Interviewer: The target is an N6 adenine-specific DNA methyltransferase N-terminal domain-containing protein from Pseudomonadota.

Target sequence: MNQQSLSAFIWSVADLLRGDYKQSDYGKVILPFTVLRRLDCVLEPTKAAVLSELAEKETQGLNPEPFLLRKSKQSFYNQSPLDLPKLLGDPDNISHNLFTYVQGFSPAVRDVFERFEFQAQVERLAKAVLISTQK

Starting nanobody, numbered sequentially along the chain: QVQLQESGGGLVQAGGSLRLSCKASGIIFSSTLFTWYRQAPGKERELVALITEDGGTFTVDSVKGRFTISRDNVQNTVYLEMNNLKPEDTAVYYCNALDLRTLRDYWGQGTQVTVSS

Co-folded model of the target and the binder:
Amino acid sequence: MNQQSLSAFIWSVADLLRGDYKQSDYGKVILPFTVLRRLDCVLEPTKAAVLSELAEKETQGLNPEPFLLRKSKQSFYNQSPLDLPKLLGDPDNISHNLFTYVQGFSPAVRDVFERFEFQAQVERLAKAVLISTQK
Amino acid sequence: QVQLQESGGGLVQAGGSLRLSCKASGIIFSSTLFTWYRQAPGKERELVALITEDGGTFTVDSVKGRFTISRDNVQNTVYLEMNNLKPEDTAVYYCNALDLRTLRDYWGQGTQVTVSS
Repeated sequence: MNQQSLSAFIWSVADLLRGDYKQSDYGKVILPFTVLRRLDCVLEPTKAAVLSELAEKETQGLNPEPFLLRKSKQSFYNQSPLDLPKLLGDPDNISHNLFTYVQGFSPAVRDVFERFEFQAQVERLAKAVLISTQK
Repeated sequence: QVQLQESGGGLVQAGGSLRLSCKASGIIFSSTLFTWYRQAPGKERELVALITEDGGTFTVDSVKGRFTISRDNVQNTVYLEMNNLKPEDTAVYYCNALDLRTLRDYWGQGTQVTVSS
């Protein structure tokens, strides 16, 4: 199994930004996306089980949260069917998909991304992709 | 109680080297991502380098090839090796720890690095 190096991942994100960020602002992008990558990797071994449990508990009309936490084997979960490779592979929809993906996290994780001001970075990234597609 | 203690700063001539240390206690080091930031007078705090809990690293372009971040999981210490220092590297350097299990972050008090021309 090959693991994309952190540097390669970060530079693929920077490529999507297409030079809109000053280097002094890279911390506002690099840190949140690095955290996102690490959380996605930590959740990956149990993600399929979490998504199956979500579907089952919603069919039963139950609050899924305690069950999702148990299935994730972490103090957090993500209930979006997206993952980071799918996000990076669909740049035309990156803004919507990143928003949906981050909203799929349990509340404590969502609070972290609010503190990062991640929504502003997603909006700026979406603008950069739109400009690219117009050329 | 989580404590981060930075050390290794000081005054150095341009072209010189320093090694900053961030000793962490009261955390689960193996689940913690560390970031070095710096802040020069009158400027915004900026990310310099980071190291993930599993050892992945990133350094910003302005210091790439000159600064290296590393971690010692036995001594619970993160290092920033700074080579070929320039006057523009003058700043207070801060260590930040983000525990990926608890999603809490912590800051050290900072250590001054001054590079004379």

Designer: All structures and outcomes here are computed predictions, and no binding has been measured.

Interviewer: Binder L33, in CDR1, only grazes target L31, T34 and V35. Could L33I cost the binder some of its grip?

Designer: No, the predicted grip tightens. I33 packs against target V35 and R38, so its branching probably fits this helical surface better. This design becomes the parent, on which further substitutions are made.

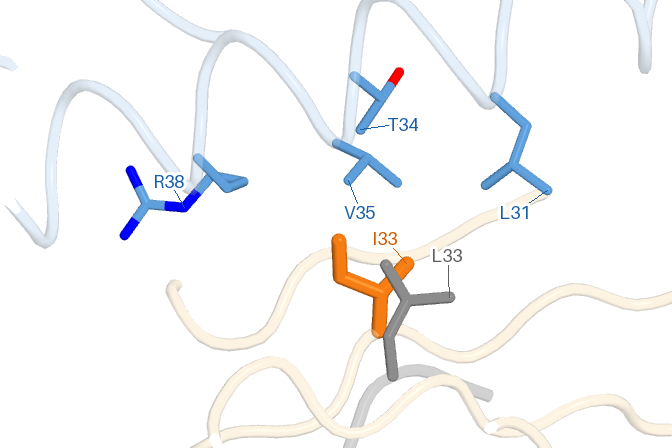
L33I near target L31, T34, V35 and R38, with the old side chain gray, the new one orange and target residues blue. Here and below, any dashes link polar atoms that lie close in one sampled model; a bond that most other predictions lack is treated as absent in the text.

Interviewer: Binder D54, in CDR2, rests against target R38 and forms a salt bridge with it. Should I prioritize D54V?

Designer: No, predicted binding falls sharply, and the parent stays. Valine still touches R38 but cannot pair with its charge, which seems important in this parent.

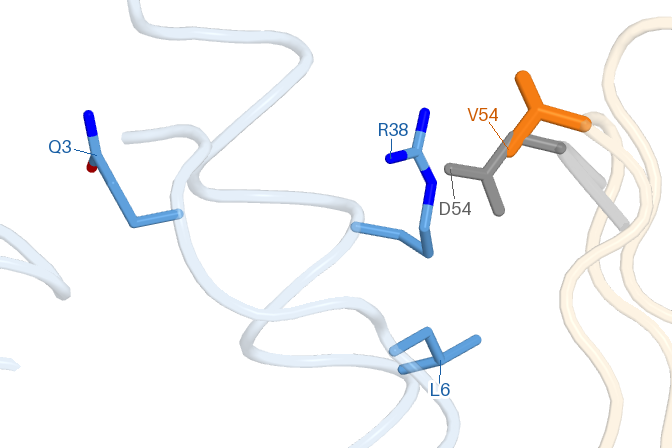
D54V with target Q3, L6 and R38.

Interviewer: Binder D105, in CDR3, has no stable target contact. What consequence does D105Q have?

Designer: Modelled binding becomes stronger, and the substitution joins the parent. Q105 only brushes target L31 and F116, so the benefit may come from removing a charge near hydrophobic residues.

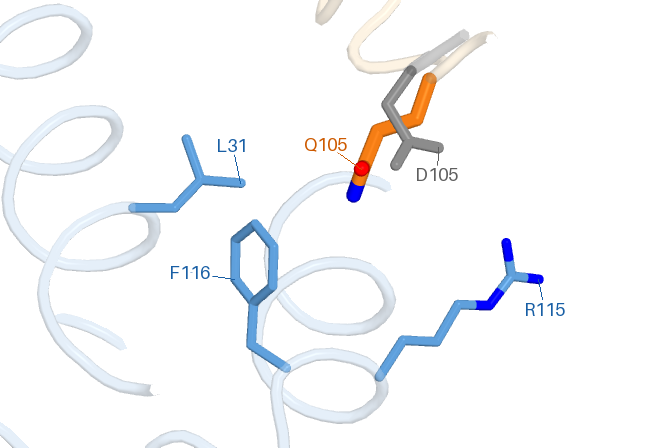
D105Q with target L31, R115 and F116.

Interviewer: Binder R101, in CDR3, makes a backbone hydrogen bond to target S75. Could R101K loosen the grip?

Designer: No, the computed grip stays about the same, and the parent keeps arginine. The bond survives, plausibly because it needs no particular side chain, and binder L103 gains contact with target A108.

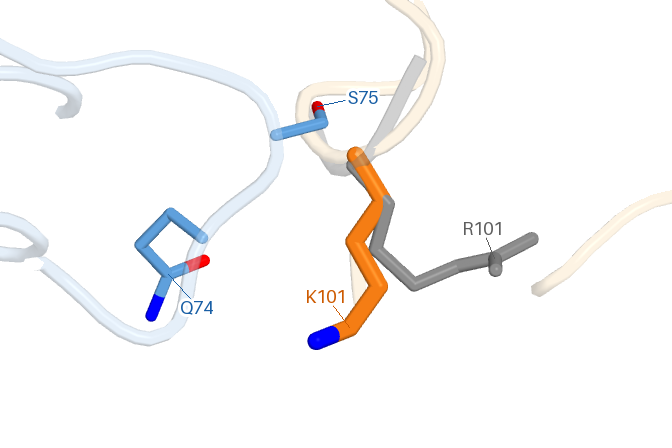
R101K with target Q74 and S75.

Interviewer: Next door, binder L100 lies against target R38 and L39. Is L100R worth prioritizing?

Designer: No, expected binding falls. R100 touches target R38 and V42 but loses L39. Trading a hydrophobic contact for a positive charge beside R38 is probably unfavorable.

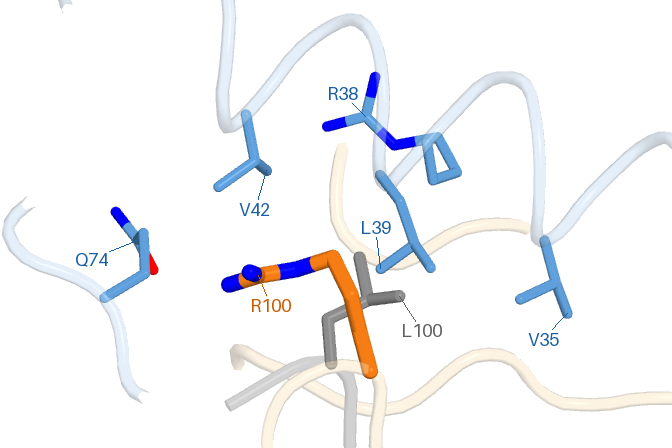
L100R with target V35, R38, L39, V42 and Q74.

Interviewer: Binder E53, in CDR2, packs against target R38 and forms a salt bridge with it. What does E53Q do?

Designer: Predicted binding becomes far weaker. Q53 merely skims target L6 and R38. Contacts shift elsewhere too: binder T52 loses R38, while binder D61 pairs with target R18. Glutamine is about the size of glutamate, which points to the missing charge as the cause.

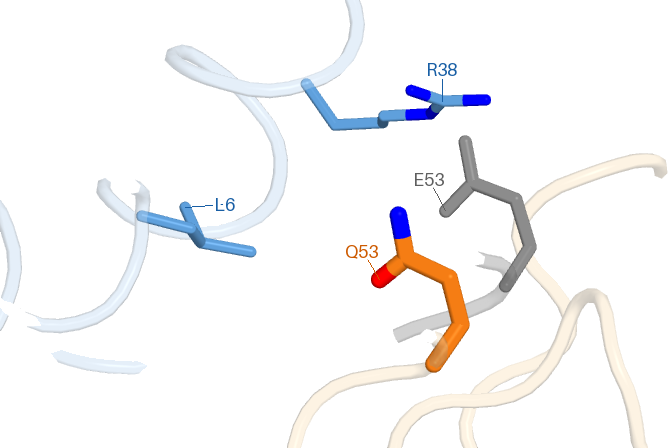
E53Q with target L6 and R38.

Interviewer: Binder T52 also leans on target R38. Could T52I cost some grip?

Designer: Yes, the modelled grip loosens. I52 only grazes target L6, T34 and R38. Binder I33 loses its packing with R38, D54 its salt bridge and R101 its hydrogen bond, suggesting that the bulkier, nonpolar residue unsettles the fit.

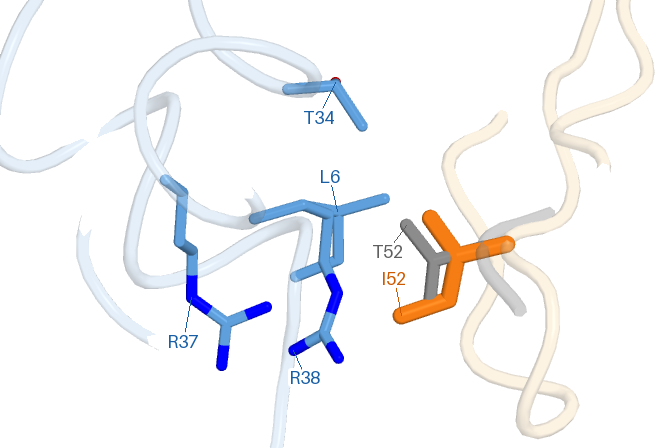
T52I with target L6, T34, R37 and R38.

Interviewer: Binder L103, in CDR3, nestles against target L39, V109 and V112. Should I prioritize L103A?

Designer: No, computed binding falls. Alanine reaches only V112 and is presumably too short to cover this hydrophobic patch.

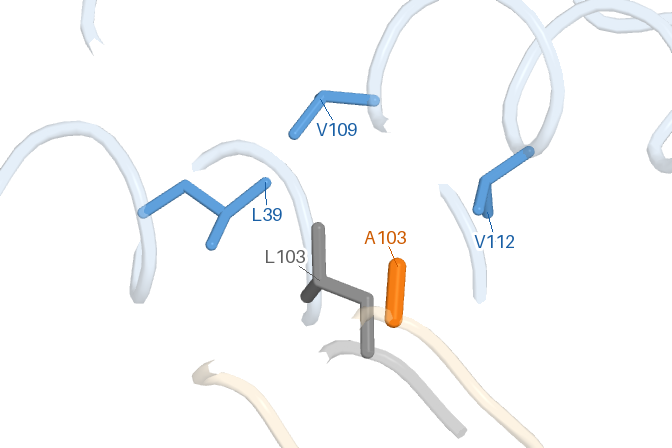
L103A with target L39, V109 and V112.

Interviewer: In the parent's CDR2, T57 brushes target L6 and S7, and F58 sits against target I10, W11 and I30. Binder L100 meets target R38 and L39. What follows from T57G/F58L/L100P?

Designer: Binding is predicted to be much weaker. G57 gains a backbone hydrogen bond to target W11, L58 keeps the same partners, and P100 loses L39. Binder I33 and T52 lose their packing with R38, and R101 its hydrogen bond. Glycine and proline may alter the loops, but no single substitution can be blamed.

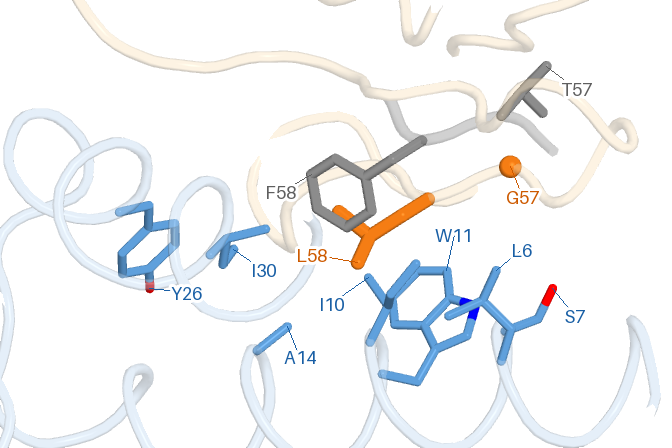
F58L and T57G with target L6, S7, I10, W11, A14, Y26 and I30.

Interviewer: Binder I33 currently rests on target R38. Could reverting it with I33L weaken the hold?

Designer: Yes, the predicted hold weakens, so isoleucine stays. Leucine makes only glancing contact with target L31 and T34, supporting the idea that shape matters here.

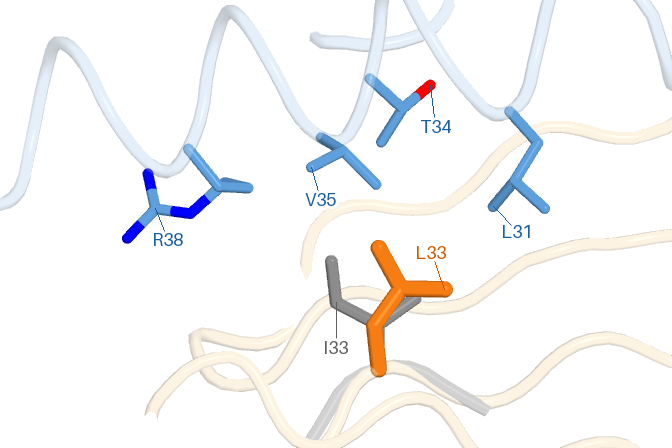
I33L with target L31, T34, V35 and R38.

Interviewer: Binder F58 contacts target I10, W11 and I30. Does F58Y deserve priority?

Designer: Not particularly, since modelled binding is essentially unchanged, and the parent keeps phenylalanine. Tyrosine retains I10 and I30 and exchanges W11 for target L6 and S7, apparently an even trade.

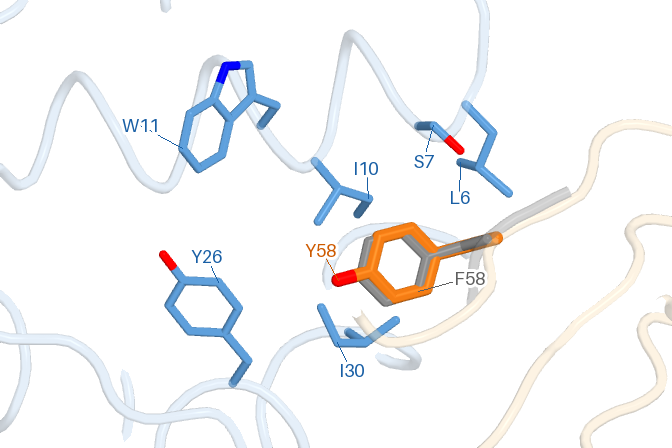
F58Y with target L6, S7, I10, W11, Y26 and I30.

Interviewer: Binder T35, in CDR1, just reaches target L31. How does T35M affect binding?

Designer: It becomes weaker in the prediction. Yet methionine packs against L31, and binder F58 gains target A14, so the contacts don't explain the loss.

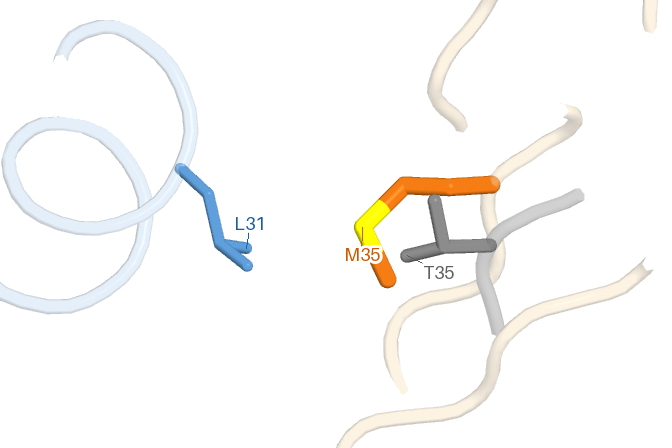
T35M with target L31.

Interviewer: Binder I28, in CDR1, has no lasting target contact, while T52 touches target R38 and R101 bonds to target S75. Could I28T/T52D/R101K cost some grip?

Designer: No, the expected grip is much as before, and the parent stays. D52 forms a salt bridge with target R37 and keeps R38, T28 remains uninvolved, and K101 only brushes S75. Among other shifts, binder L103 loses target V112. Gains and losses may cancel.

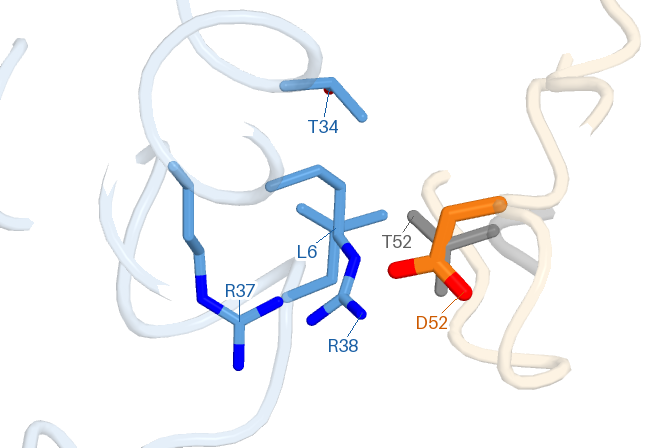
T52D with target L6, T34, R37 and R38.

Interviewer: Binder T52 and E53 both meet target R38, the latter with a salt bridge, and L98 in CDR3 touches target V35. Should I prioritize T52D/E53D/L98F?

Designer: Yes, predicted binding rises, and all three enter the parent. D52 pairs with target R37 and packs against L6 and R38. D53 keeps the bridge to R38, and F98 spans target V35, V112 and F116. Binder D54 loses its salt bridge and R101 its hydrogen bond. Engaging both arginines and covering more hydrophobic surface may each help, but their contributions aren't separated.

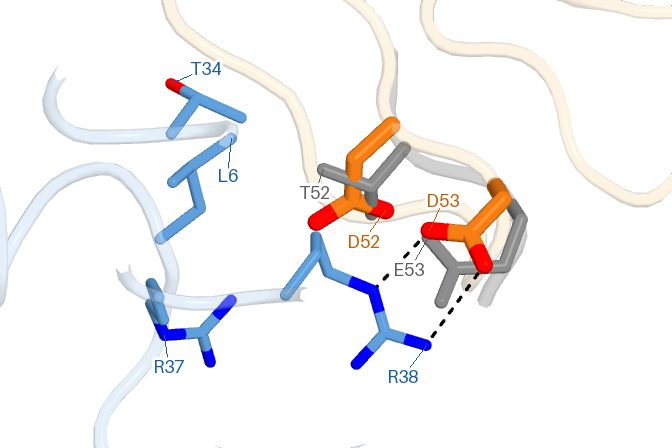
T52D and E53D with target L6, T34, R37 and R38.

Interviewer: Binder D52 now contacts target L6, R37 and R38, D54 touches R38, and F58 covers target S7, I10, W11 and I30. What consequence does D52K/D54R/F58R have?

Designer: Computed binding becomes far weaker. The binder cannot be placed reliably, so there are no new contacts to read. The added positive charges plausibly repel the target's arginines and suit its hydrophobic patch poorly.

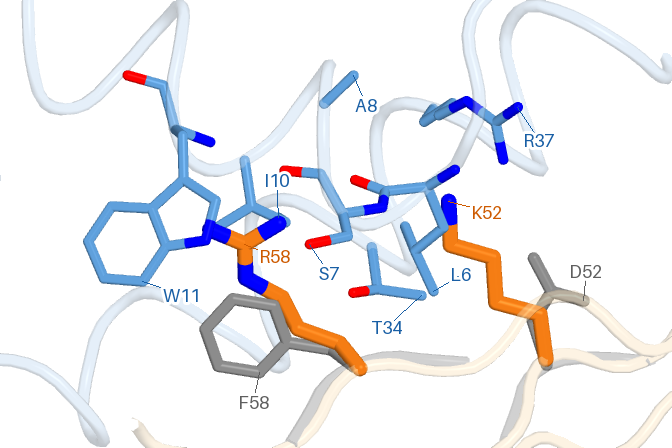
F58R and D52K, laid onto the parent's pose, with target L6, S7, A8, I10, W11, T34 and R37.

Interviewer: Binder D54 still lies against target R38. Could D54Q loosen the grip?

Designer: No, the predicted grip is about the same, and the parent keeps aspartate. Glutamine preserves the contact. Unlike in the D54V round, this parent has no salt bridge here to lose, which may explain the tolerance, though glutamine is also more polar than valine.

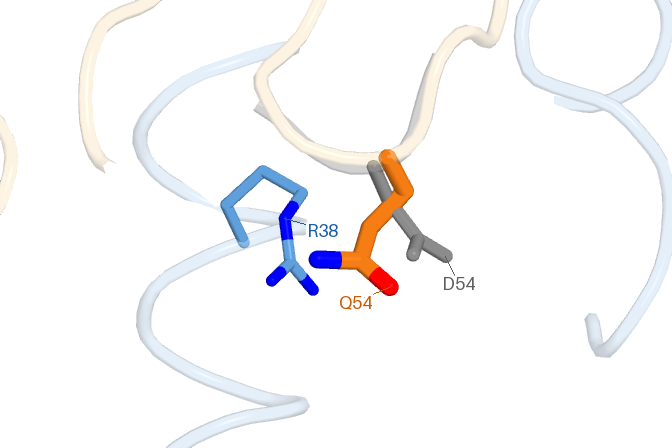
D54Q with target R38.

Interviewer: Which design is best overall?

Designer: The one carrying L33I/T52D/E53D/L98F/D105Q. It is predicted to bind far better than the start, and its interface is modelled with confidence.

Final sequence: QVQLQESGGGLVQAGGSLRLSCKASGIIFSSTIFTWYRQAPGKERELVALIDDDGGTFTVDSVKGRFTISRDNVQNTVYLEMNNLKPEDTAVYYCNAFDLRTLRQYWGQGTQVTVSS

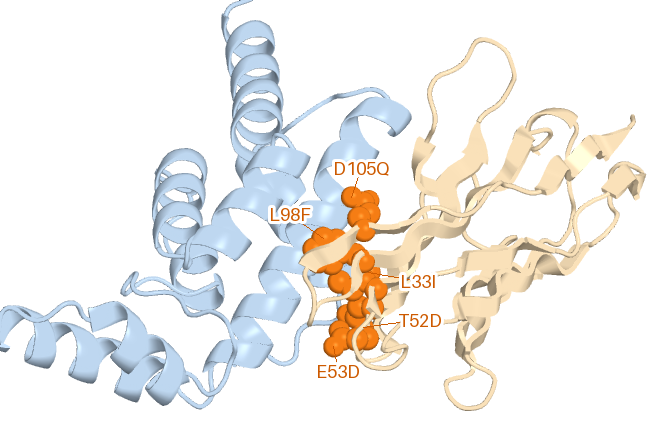
The final complex, with the target pale blue, the binder pale orange and side chains that differ from the start as orange spheres.

Interviewer: What does this target want from a binder?

Designer: The predictions favor an acidic CDR2 facing target R37 and R38, with a negative charge at binder position 53 and, in the best combination, aspartate at 52. With those in place, position 54 accepts glutamine.

They also favor well-fitted hydrophobic side chains around that center: isoleucine at binder 33 against target T34 and V35, phenylalanine or tyrosine at 58 over target I10 and I30, and leucines at 100 and 103. Binder F98 reaches target V112 and F116, though it is never tested alone, and neutral glutamine is preferred to aspartate at 105.

They argue against arginine at binder 100, a cluster of positive charges in CDR2, isoleucine at 52, valine at 54, methionine at 35 and shortening 103 to alanine.